User: The target is a DUF1439 domain-containing protein from Motilimonas.

Target sequence: MKRCYAVLCCLLLSACSHTLSVSESELSHYINDHVSYQHEDGIPGLLYLKAELGQVKVKLGRAQADTMEVVAHSKIELQNPIQPFSGEVTVYFSAVPWYHAATGALYLKQVQLTKIESEPRELANDANKVLPQISQTVRAFLETQPVYVLDESKAKEAQIKAVGKEIVIKPGKIEFVAELL

Starting minibinder: DPEEEAVDRALDVLRAVLEERARQSPNPENRFRALVAAIHAIIIALVVLALYRRRRRREEEHQ

A model of the two together, with the target as the first chain:
Amino acid sequence: MKRCYAVLCCLLLSACSHTLSVSESELSHYINDHVSYQHEDGIPGLLYLKAELGQVKVKLGRAQADTMEVVAHSKIELQNPIQPFSGEVTVYFSAVPWYHAATGALYLKQVQLTKIESEPRELANDANKVLPQISQTVRAFLETQPVYVLDESKAKEAQIKAVGKEIVIKPGKIEFVAELL
Amino acid sequence: DPEEEAVDRALDVLRAVLEERARQSPNPENRFRALVAAIHAIIIALVVLALYRRRRRREEEHQ
């Protein structure tokens, strides 16, 4: 009976510690559930670009400590009177997540595109030669725009915002460090 | 020089798309808007670069 109480207490402590973290698997699933989106620009028949965001995969703390790696797959279709085409593009980038506790806002700092893959392959070839220049422009944008703001109407996000002060990246997860601890 | 011109045009487009998206009001209800905008801007810039390269090749073949 006393051993049952000790096991129960350990299980409760473990459950509490998991409420202050988000795994890369949870983050990837959440992104795919909320950003599975089709975007269209232009006028069909004249100039029209359709980009459909497919799978997004996130890795945390795997290649380097404190980093997030994102792989985003998209399908594209370009219609124009001269040379229409379609293809698939995969964008690879890394960043350092940063958390602004006062607003509950998550930013991506130090964004760097690491590779662009495409079918047909020629679509990405020239872009891959100038990844640092592309990265610099994207970095300037993402360092000033939050990629996520915690929603107090959701129980887990409200708990994170209430007690989280900073983030720590561990292999496979983001941990929110509580000031009271 | 002509390859550098194509890259410059693609980067100008990338910057213009991102600046337009930055002027849109930040809204907490728009989950991952900045991430999606960045990916779309990269794709648009990549397409622009590819189209400029194809135009240059056609011009060189007709000379």

All structures and outcomes here are computed predictions, with no measurements behind them.

The first trial is Leu46Glu. In the binder's second helix, Leu46 packs against target Val89, Ile116 and Ala127. Would you expect this to loosen the binder's hold?

Advisor: Yes, the predicted hold loosens. The binder adopts a different pose, with Glu46 hydrogen-bonding to target Gln133 and Thr137 and touching Ile134. The original nonpolar patch probably suits a charge poorly.

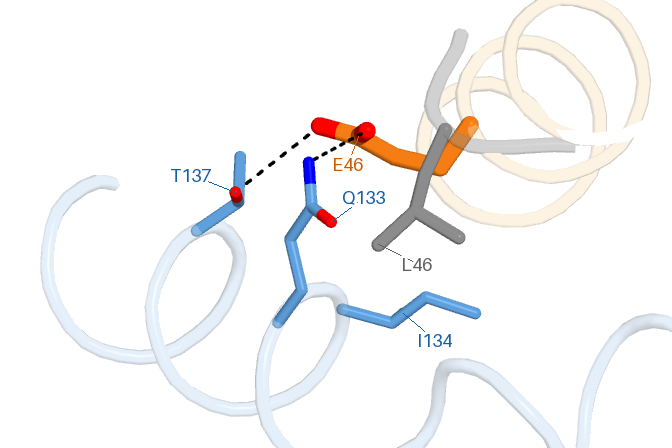
Leu46Glu near target Gln133, Ile134 and Thr137, with the old binder laid onto the new pose, the old side chain gray, the new one orange and target residues blue. These views use one predicted model apiece and draw its polar contacts as dashes; the text follows the consensus of the predictions, so the two can differ.

User: Binder Leu18, in the first helix, rests on target Thr137, Val138 and Phe141. Is Leu18Gln a predicted gain, loss or neutral?

Advisor: A large predicted loss, with no reliable pose. A polar amide is likely a poor replacement for leucine on this largely hydrophobic helix face.

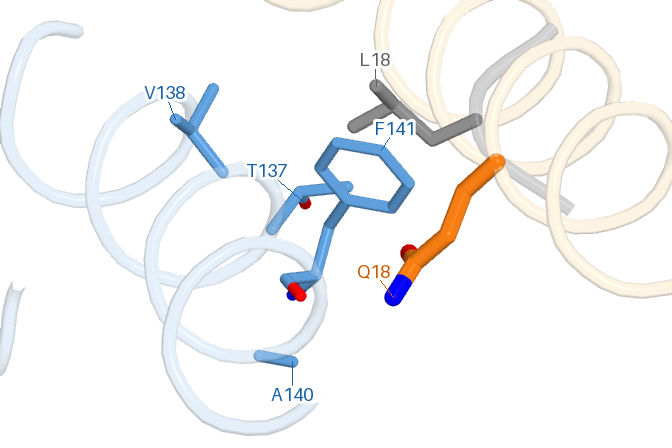
Leu18Gln laid onto the earlier pose, near target Thr137, Val138 and Phe141.

User: Binder His40, in the second helix, touches target His39. Is His40Ser enhancing, neutral or detrimental for predicted affinity?

Advisor: Neutral. Ser40 touches target Tyr37 instead, and binder Arg21 hydrogen-bonds to His39. The histidine apparently contributes little that cannot be replaced.

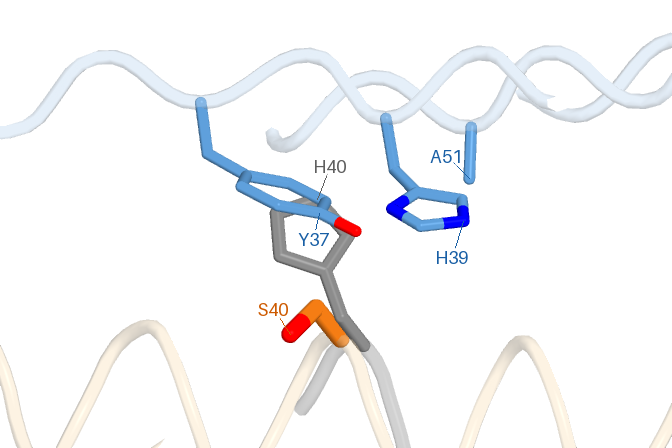
His40Ser near target Tyr37, His39 and Ala51.

User: Binder Ala38 meets target Phe141 and Leu142, Leu46 occupies its nonpolar patch, and Arg53 forms a salt bridge with target Asp126. Should Ala38Gln/Leu46Met/Arg53His bind worse than the incumbent?

Advisor: Yes, far worse in the prediction, and the pose is uncertain. Glutamine may crowd the space alanine fits, and histidine may weaken the charge pairing, but the edits cannot be separated.

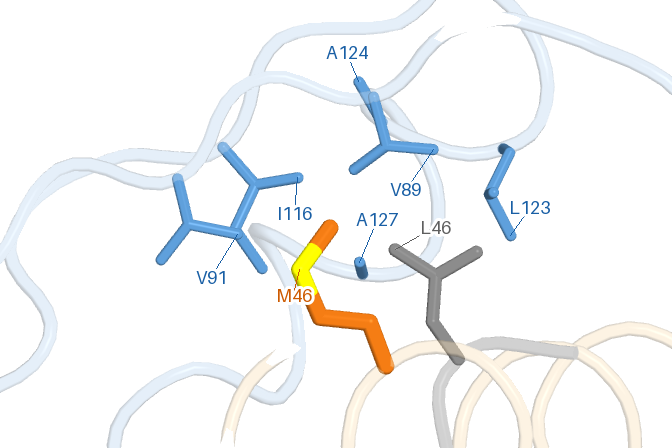
Leu46Met near target Val89, Ile116 and Ala127.

User: Back at binder His40, beside target His39, would you expect His40Phe to help engagement?

Advisor: Yes, it is predicted to help, and it becomes the incumbent. Phe40 lies across target Gln38, His39, Glu40, Ala51, Glu52 and Leu53, while binder Arg21 gains a salt bridge to Glu40. The hydrophobic ring probably covers these strands more fully.

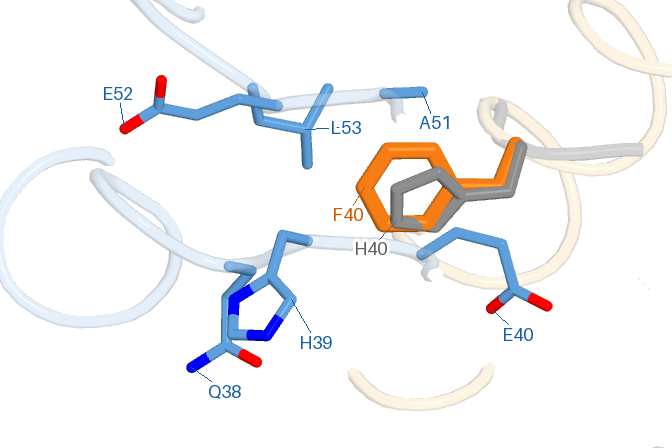
His40Phe against target Gln38, His39, Glu40, Ala51, Glu52 and Leu53.

User: Binder Glu20 has no steady contact, Ile42 packs against target Val91, Leu113 and Val138, and Ala50 grazes Leu123. How does Glu20Arg/Ile42Val/Ala50Val compare with the incumbent?

Advisor: It is predicted to bind comparably. Arg20 pairs with target Glu40, Val42 meets Leu113 and Ile134, and Val50 meets Glu122 and Leu123. The binder's first helix loses some packing, perhaps offsetting the additions.

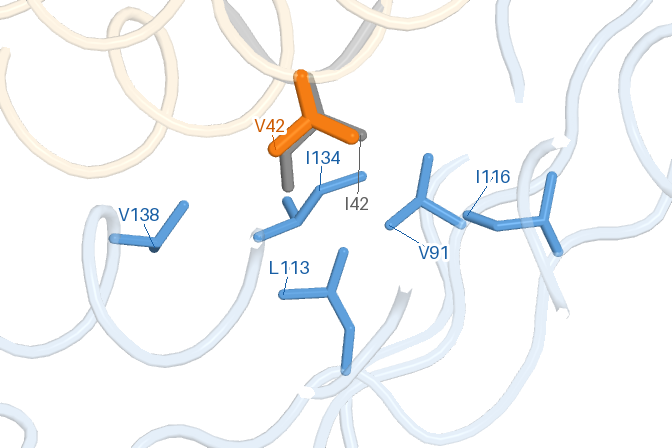
Ile42Val near target Val91, Leu113, Ile134 and Val138.

User: Binder Leu14 lies on target Ile134, Thr137 and Val138, Leu18 reaches Phe141, and Ala50 brushes Leu123. Would you expect Leu14Phe/Leu18Tyr/Ala50Val to loosen the hold?

Advisor: Yes, the predicted hold loosens greatly, and no dependable pose emerges. Val50 is tolerated in the previous trial, so the aromatic rings are the likelier cause, possibly crowding the target helix.

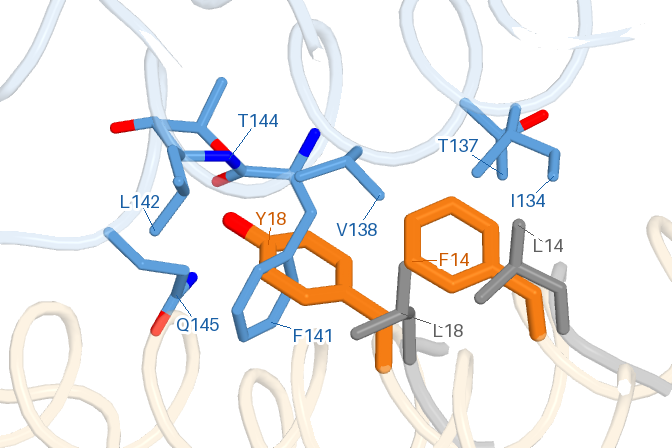
Leu14Phe and Leu18Tyr laid onto the earlier pose, near target Ile134, Thr137, Val138 and Phe141.

User: Binder Glu20 makes no lasting target contact. Is Glu20Arg alone a predicted gain, loss or neutral?

Advisor: Neutral. Arg20 only skims target Ile43, and the salt bridge to Glu40 does not recur. The position seems peripheral.

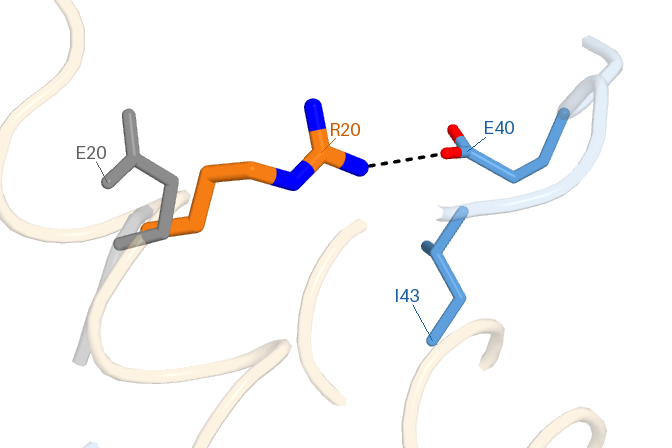
Glu20Arg near target Glu40 and Ile43.

User: Binder Leu46 still contacts target Val89, Ile116 and Ala127. How would you classify the predicted effect of Leu46Ala?

Advisor: Strongly detrimental. Ala46 only grazes target Ile116, Ala127 and Ile134, and binder Val7 and Leu14 also lose packing. In this design, shortening the side chain may unsettle the seating of both helices.

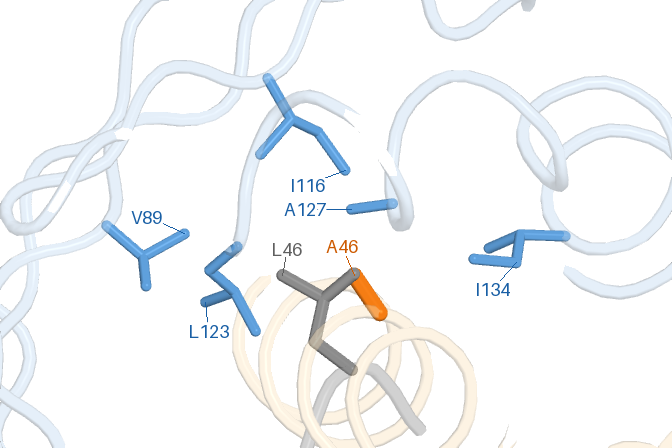
Leu46Ala near target Val89, Ile116, Ala127 and Ile134.

User: Binder Leu18 and Leu46 hold their hydrophobic contacts, while Arg54 lightly touches target Gln83 and Phe85. Should Leu18Val/Leu46Asn/Arg54Ser bind worse than the incumbent?

Advisor: Yes, it is predicted to be far worse, without a trustworthy pose. Shortening one leucine and making the other polar plausibly undermines packing, though no edit is isolated.

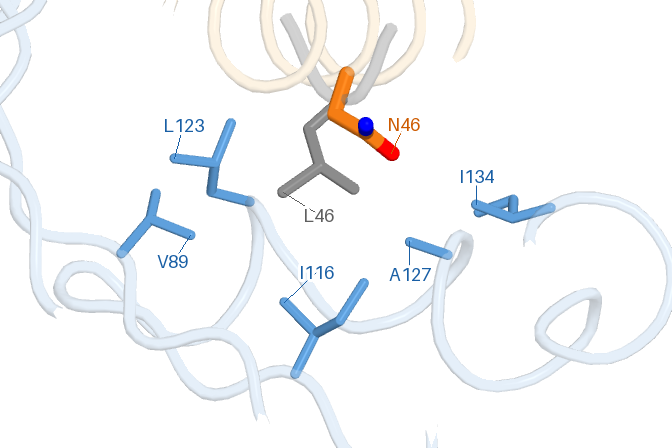
Leu46Asn laid onto the earlier pose, near target Val89, Ile116 and Ala127.

User: Binder Ile43, in the second helix, brushes target Ala51, Ser74, Ile76 and Val89. Would you expect Ile43Glu to help engagement?

Advisor: No, predicted engagement seems unaffected. Glu43 hydrogen-bonds to target Ser74 and packs against Ile76. Having a polar partner may make the charge tolerable.

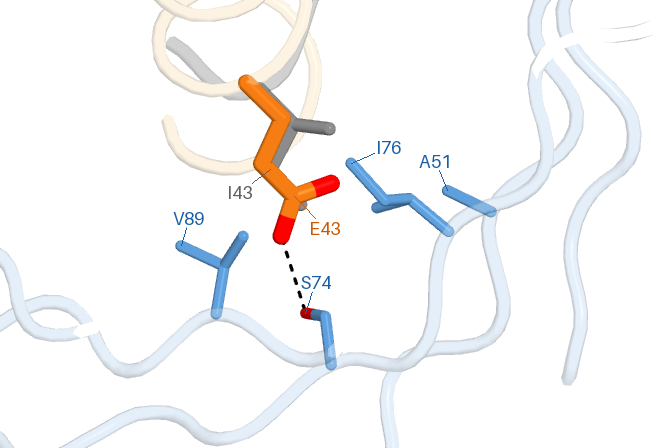
Ile43Glu near target Ser74 and Ile76.

User: Binder Ile42 sits against target Val91, Leu113 and Val138. Following Ile42Thr, how does the binder compare with the incumbent?

Advisor: Predicted binding is comparable. Thr42 makes only light contact with target Leu113, Ile134 and Val138, while binder Arg33 gains a hydrogen bond to Gln145. Full packing here appears dispensable.

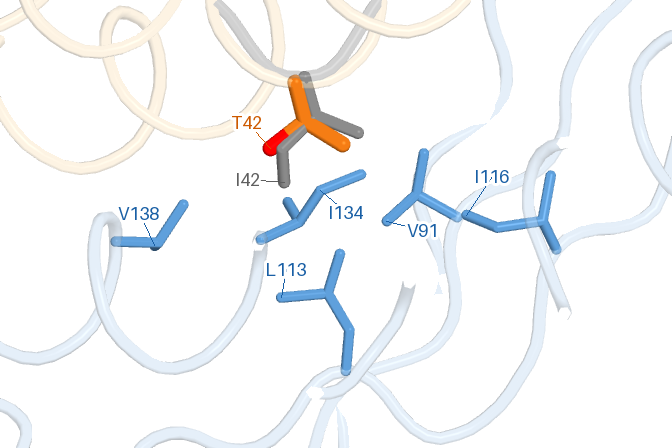
Ile42Thr near target Leu113, Ile134 and Val138.

User: Binder Phe40 covers the strands around target His39, Ile44 touches target Ile43, and Leu46 remains in its patch. Would you expect Phe40His/Ile44Val/Leu46Val to loosen the hold?

Advisor: No, the predicted hold is about the same. His40 keeps target Glu40, Val44 grazes Ile43 and Leu49, and Val46 packs against Ile116, Leu123, Ala124 and Ala127. Valine may preserve enough packing at 46, but the contacts do not explain why losing Phe40 costs so little.

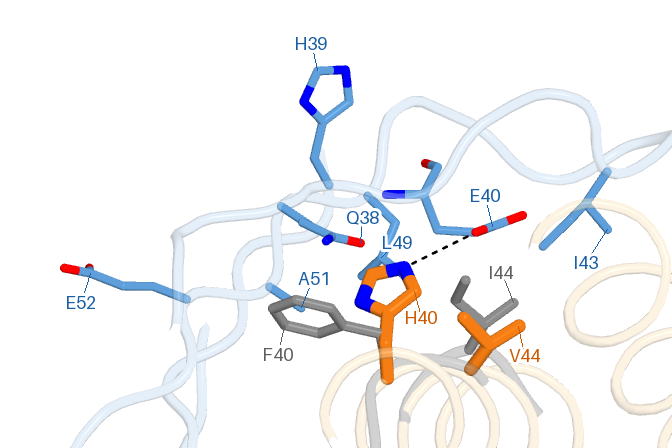
Phe40His and Ile44Val near target Glu40, Ile43 and Leu49.

User: In the binder's loop, Arg31 touches target His34, hydrogen-bonds to Tyr148 and pairs with Asp151 and Glu157, close to the like-charged Lys154. Binder Ala50 grazes target Leu123, and Leu51 touches Leu78. Is Arg31Pro/Ala50Val/Leu51Glu a predicted gain, loss or neutral?

Advisor: A predicted gain, making this the incumbent. Pro31 keeps target His34 and Tyr148 but gives up the salt bridges. Val50 packs against Glu122, Leu123 and Asp126, and Glu51 keeps Leu78 while hydrogen-bonding to Asn80. A stiffer loop, relief from Lys154 and the added contacts could all contribute, so no single edit earns the credit.

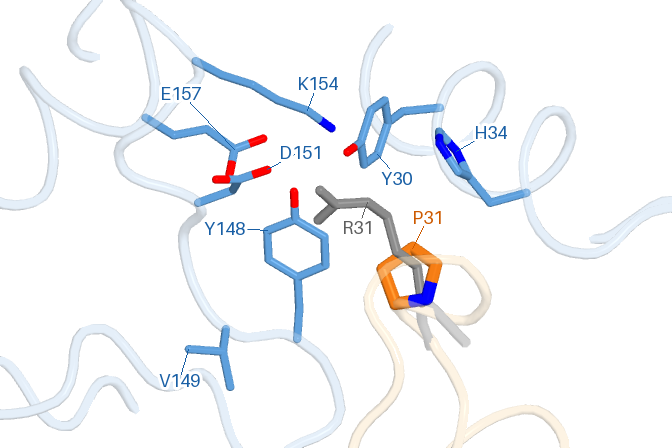
Arg31Pro near target His34, Tyr148, Asp151, Lys154 and Glu157.

User: Binder Asn30, also in the loop, just reaches target Gln38. How would you classify Asn30His?

Advisor: Neutral for predicted affinity. His30 hydrogen-bonds to Gln38, but such a bond may do little more than replace one with water.

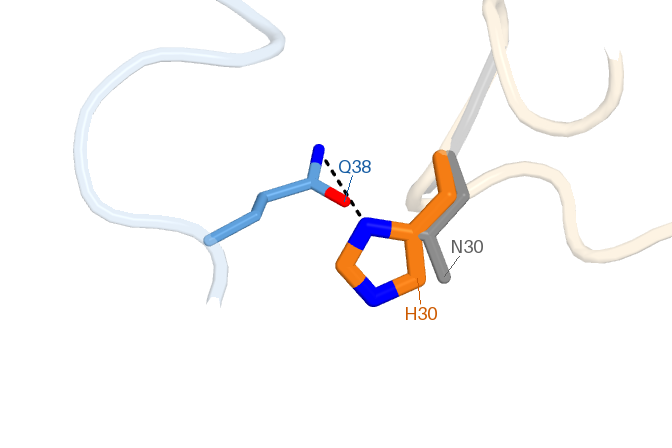
Asn30His beside target Gln38.

User: Binder Leu46 now touches target Ile116 and Ala127. Should Leu46Ala bind worse than this incumbent?

Advisor: No, it is predicted to be about the same, with Ala46 skimming target Leu123 and Ala127. The same edit is very costly in the earlier design, so the Pro31/Val50/Glu51 combination may reduce reliance on this position.

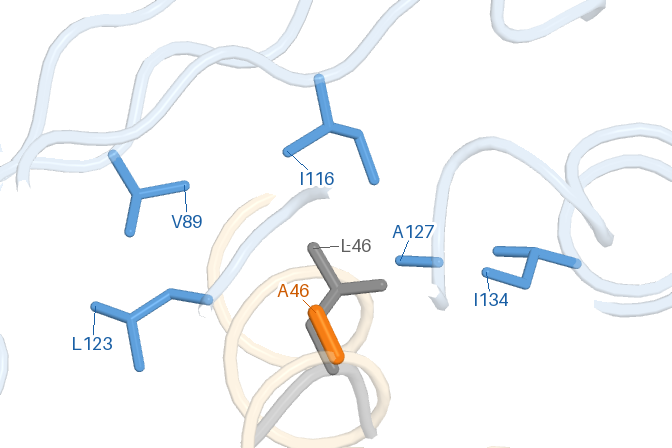
Leu46Ala near target Ile116, Leu123 and Ala127.

User: Binder Phe40 still spans target Gln38 to Glu40 and Ala51 to Leu53. Would you expect Phe40His to help engagement?

Advisor: No, predicted engagement seems unaffected. His40 keeps the first stretch and loses the second. Phenylalanine's advantage apparently depends on the rest of the binder.

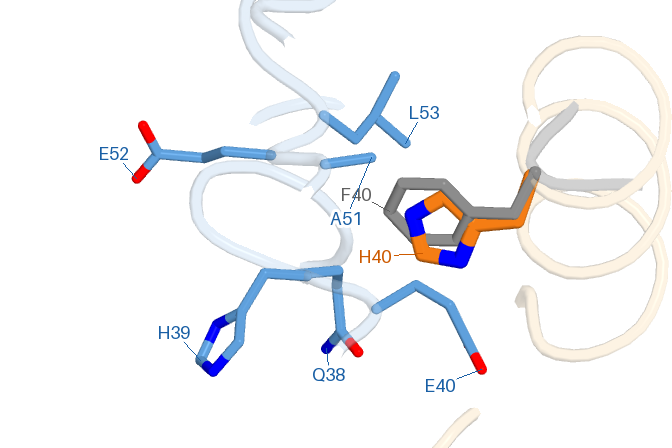
Phe40His near target Gln38, His39, Glu40, Ala51, Glu52 and Leu53.

User: Which design is best overall, and what does this target want?

Advisor: The best carries Arg31Pro/His40Phe/Ala50Val/Leu51Glu and is predicted to bind far better than the start, with a confidently modelled interface.

Final sequence: DPEEEAVDRALDVLRAVLEERARQSPNPENPFRALVAAIFAIIIALVVLVEYRRRRRREEEHQ

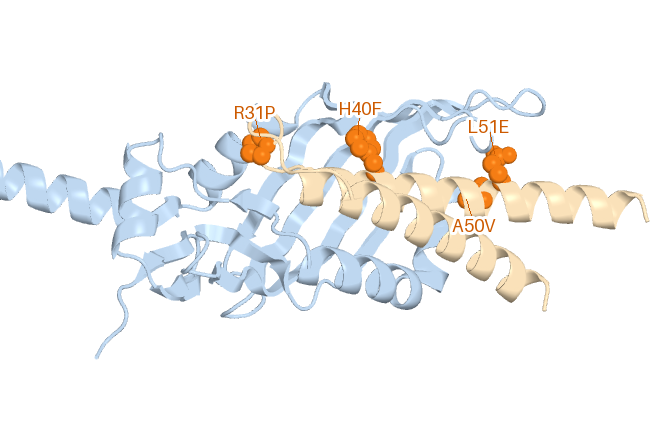
The final complex, with the target pale blue, the binder pale orange and side chains changed from the start as orange spheres.

The predictions favor a hydrophobic core. Binder Leu14 and Leu18 cover the target helix from Ile134 to Phe141, with little Ala38 also against Phe141. Every variant replacing Leu18 fares far worse, although only glutamine is tried alone. Binder Phe32, Leu35, Val36 and Ile39 add nonpolar packing, but go untested.

Toward the edges, the predictions favor Phe40 across the target strands, and Pro31, Val50 and Glu51 as a set. Position 46 is safest with a nonpolar side chain such as leucine, though its size and the phenylalanine at 40 matter less in the best design. Positions 20, 30, 42 and 43 tolerate the replacements tried.

The predictions argue against polar residues at 18 or 46 and, less certainly, aromatic rings at 14 and 18 together or a larger residue at 38. An extra hydrogen bond or salt bridge does not by itself ensure better predicted binding.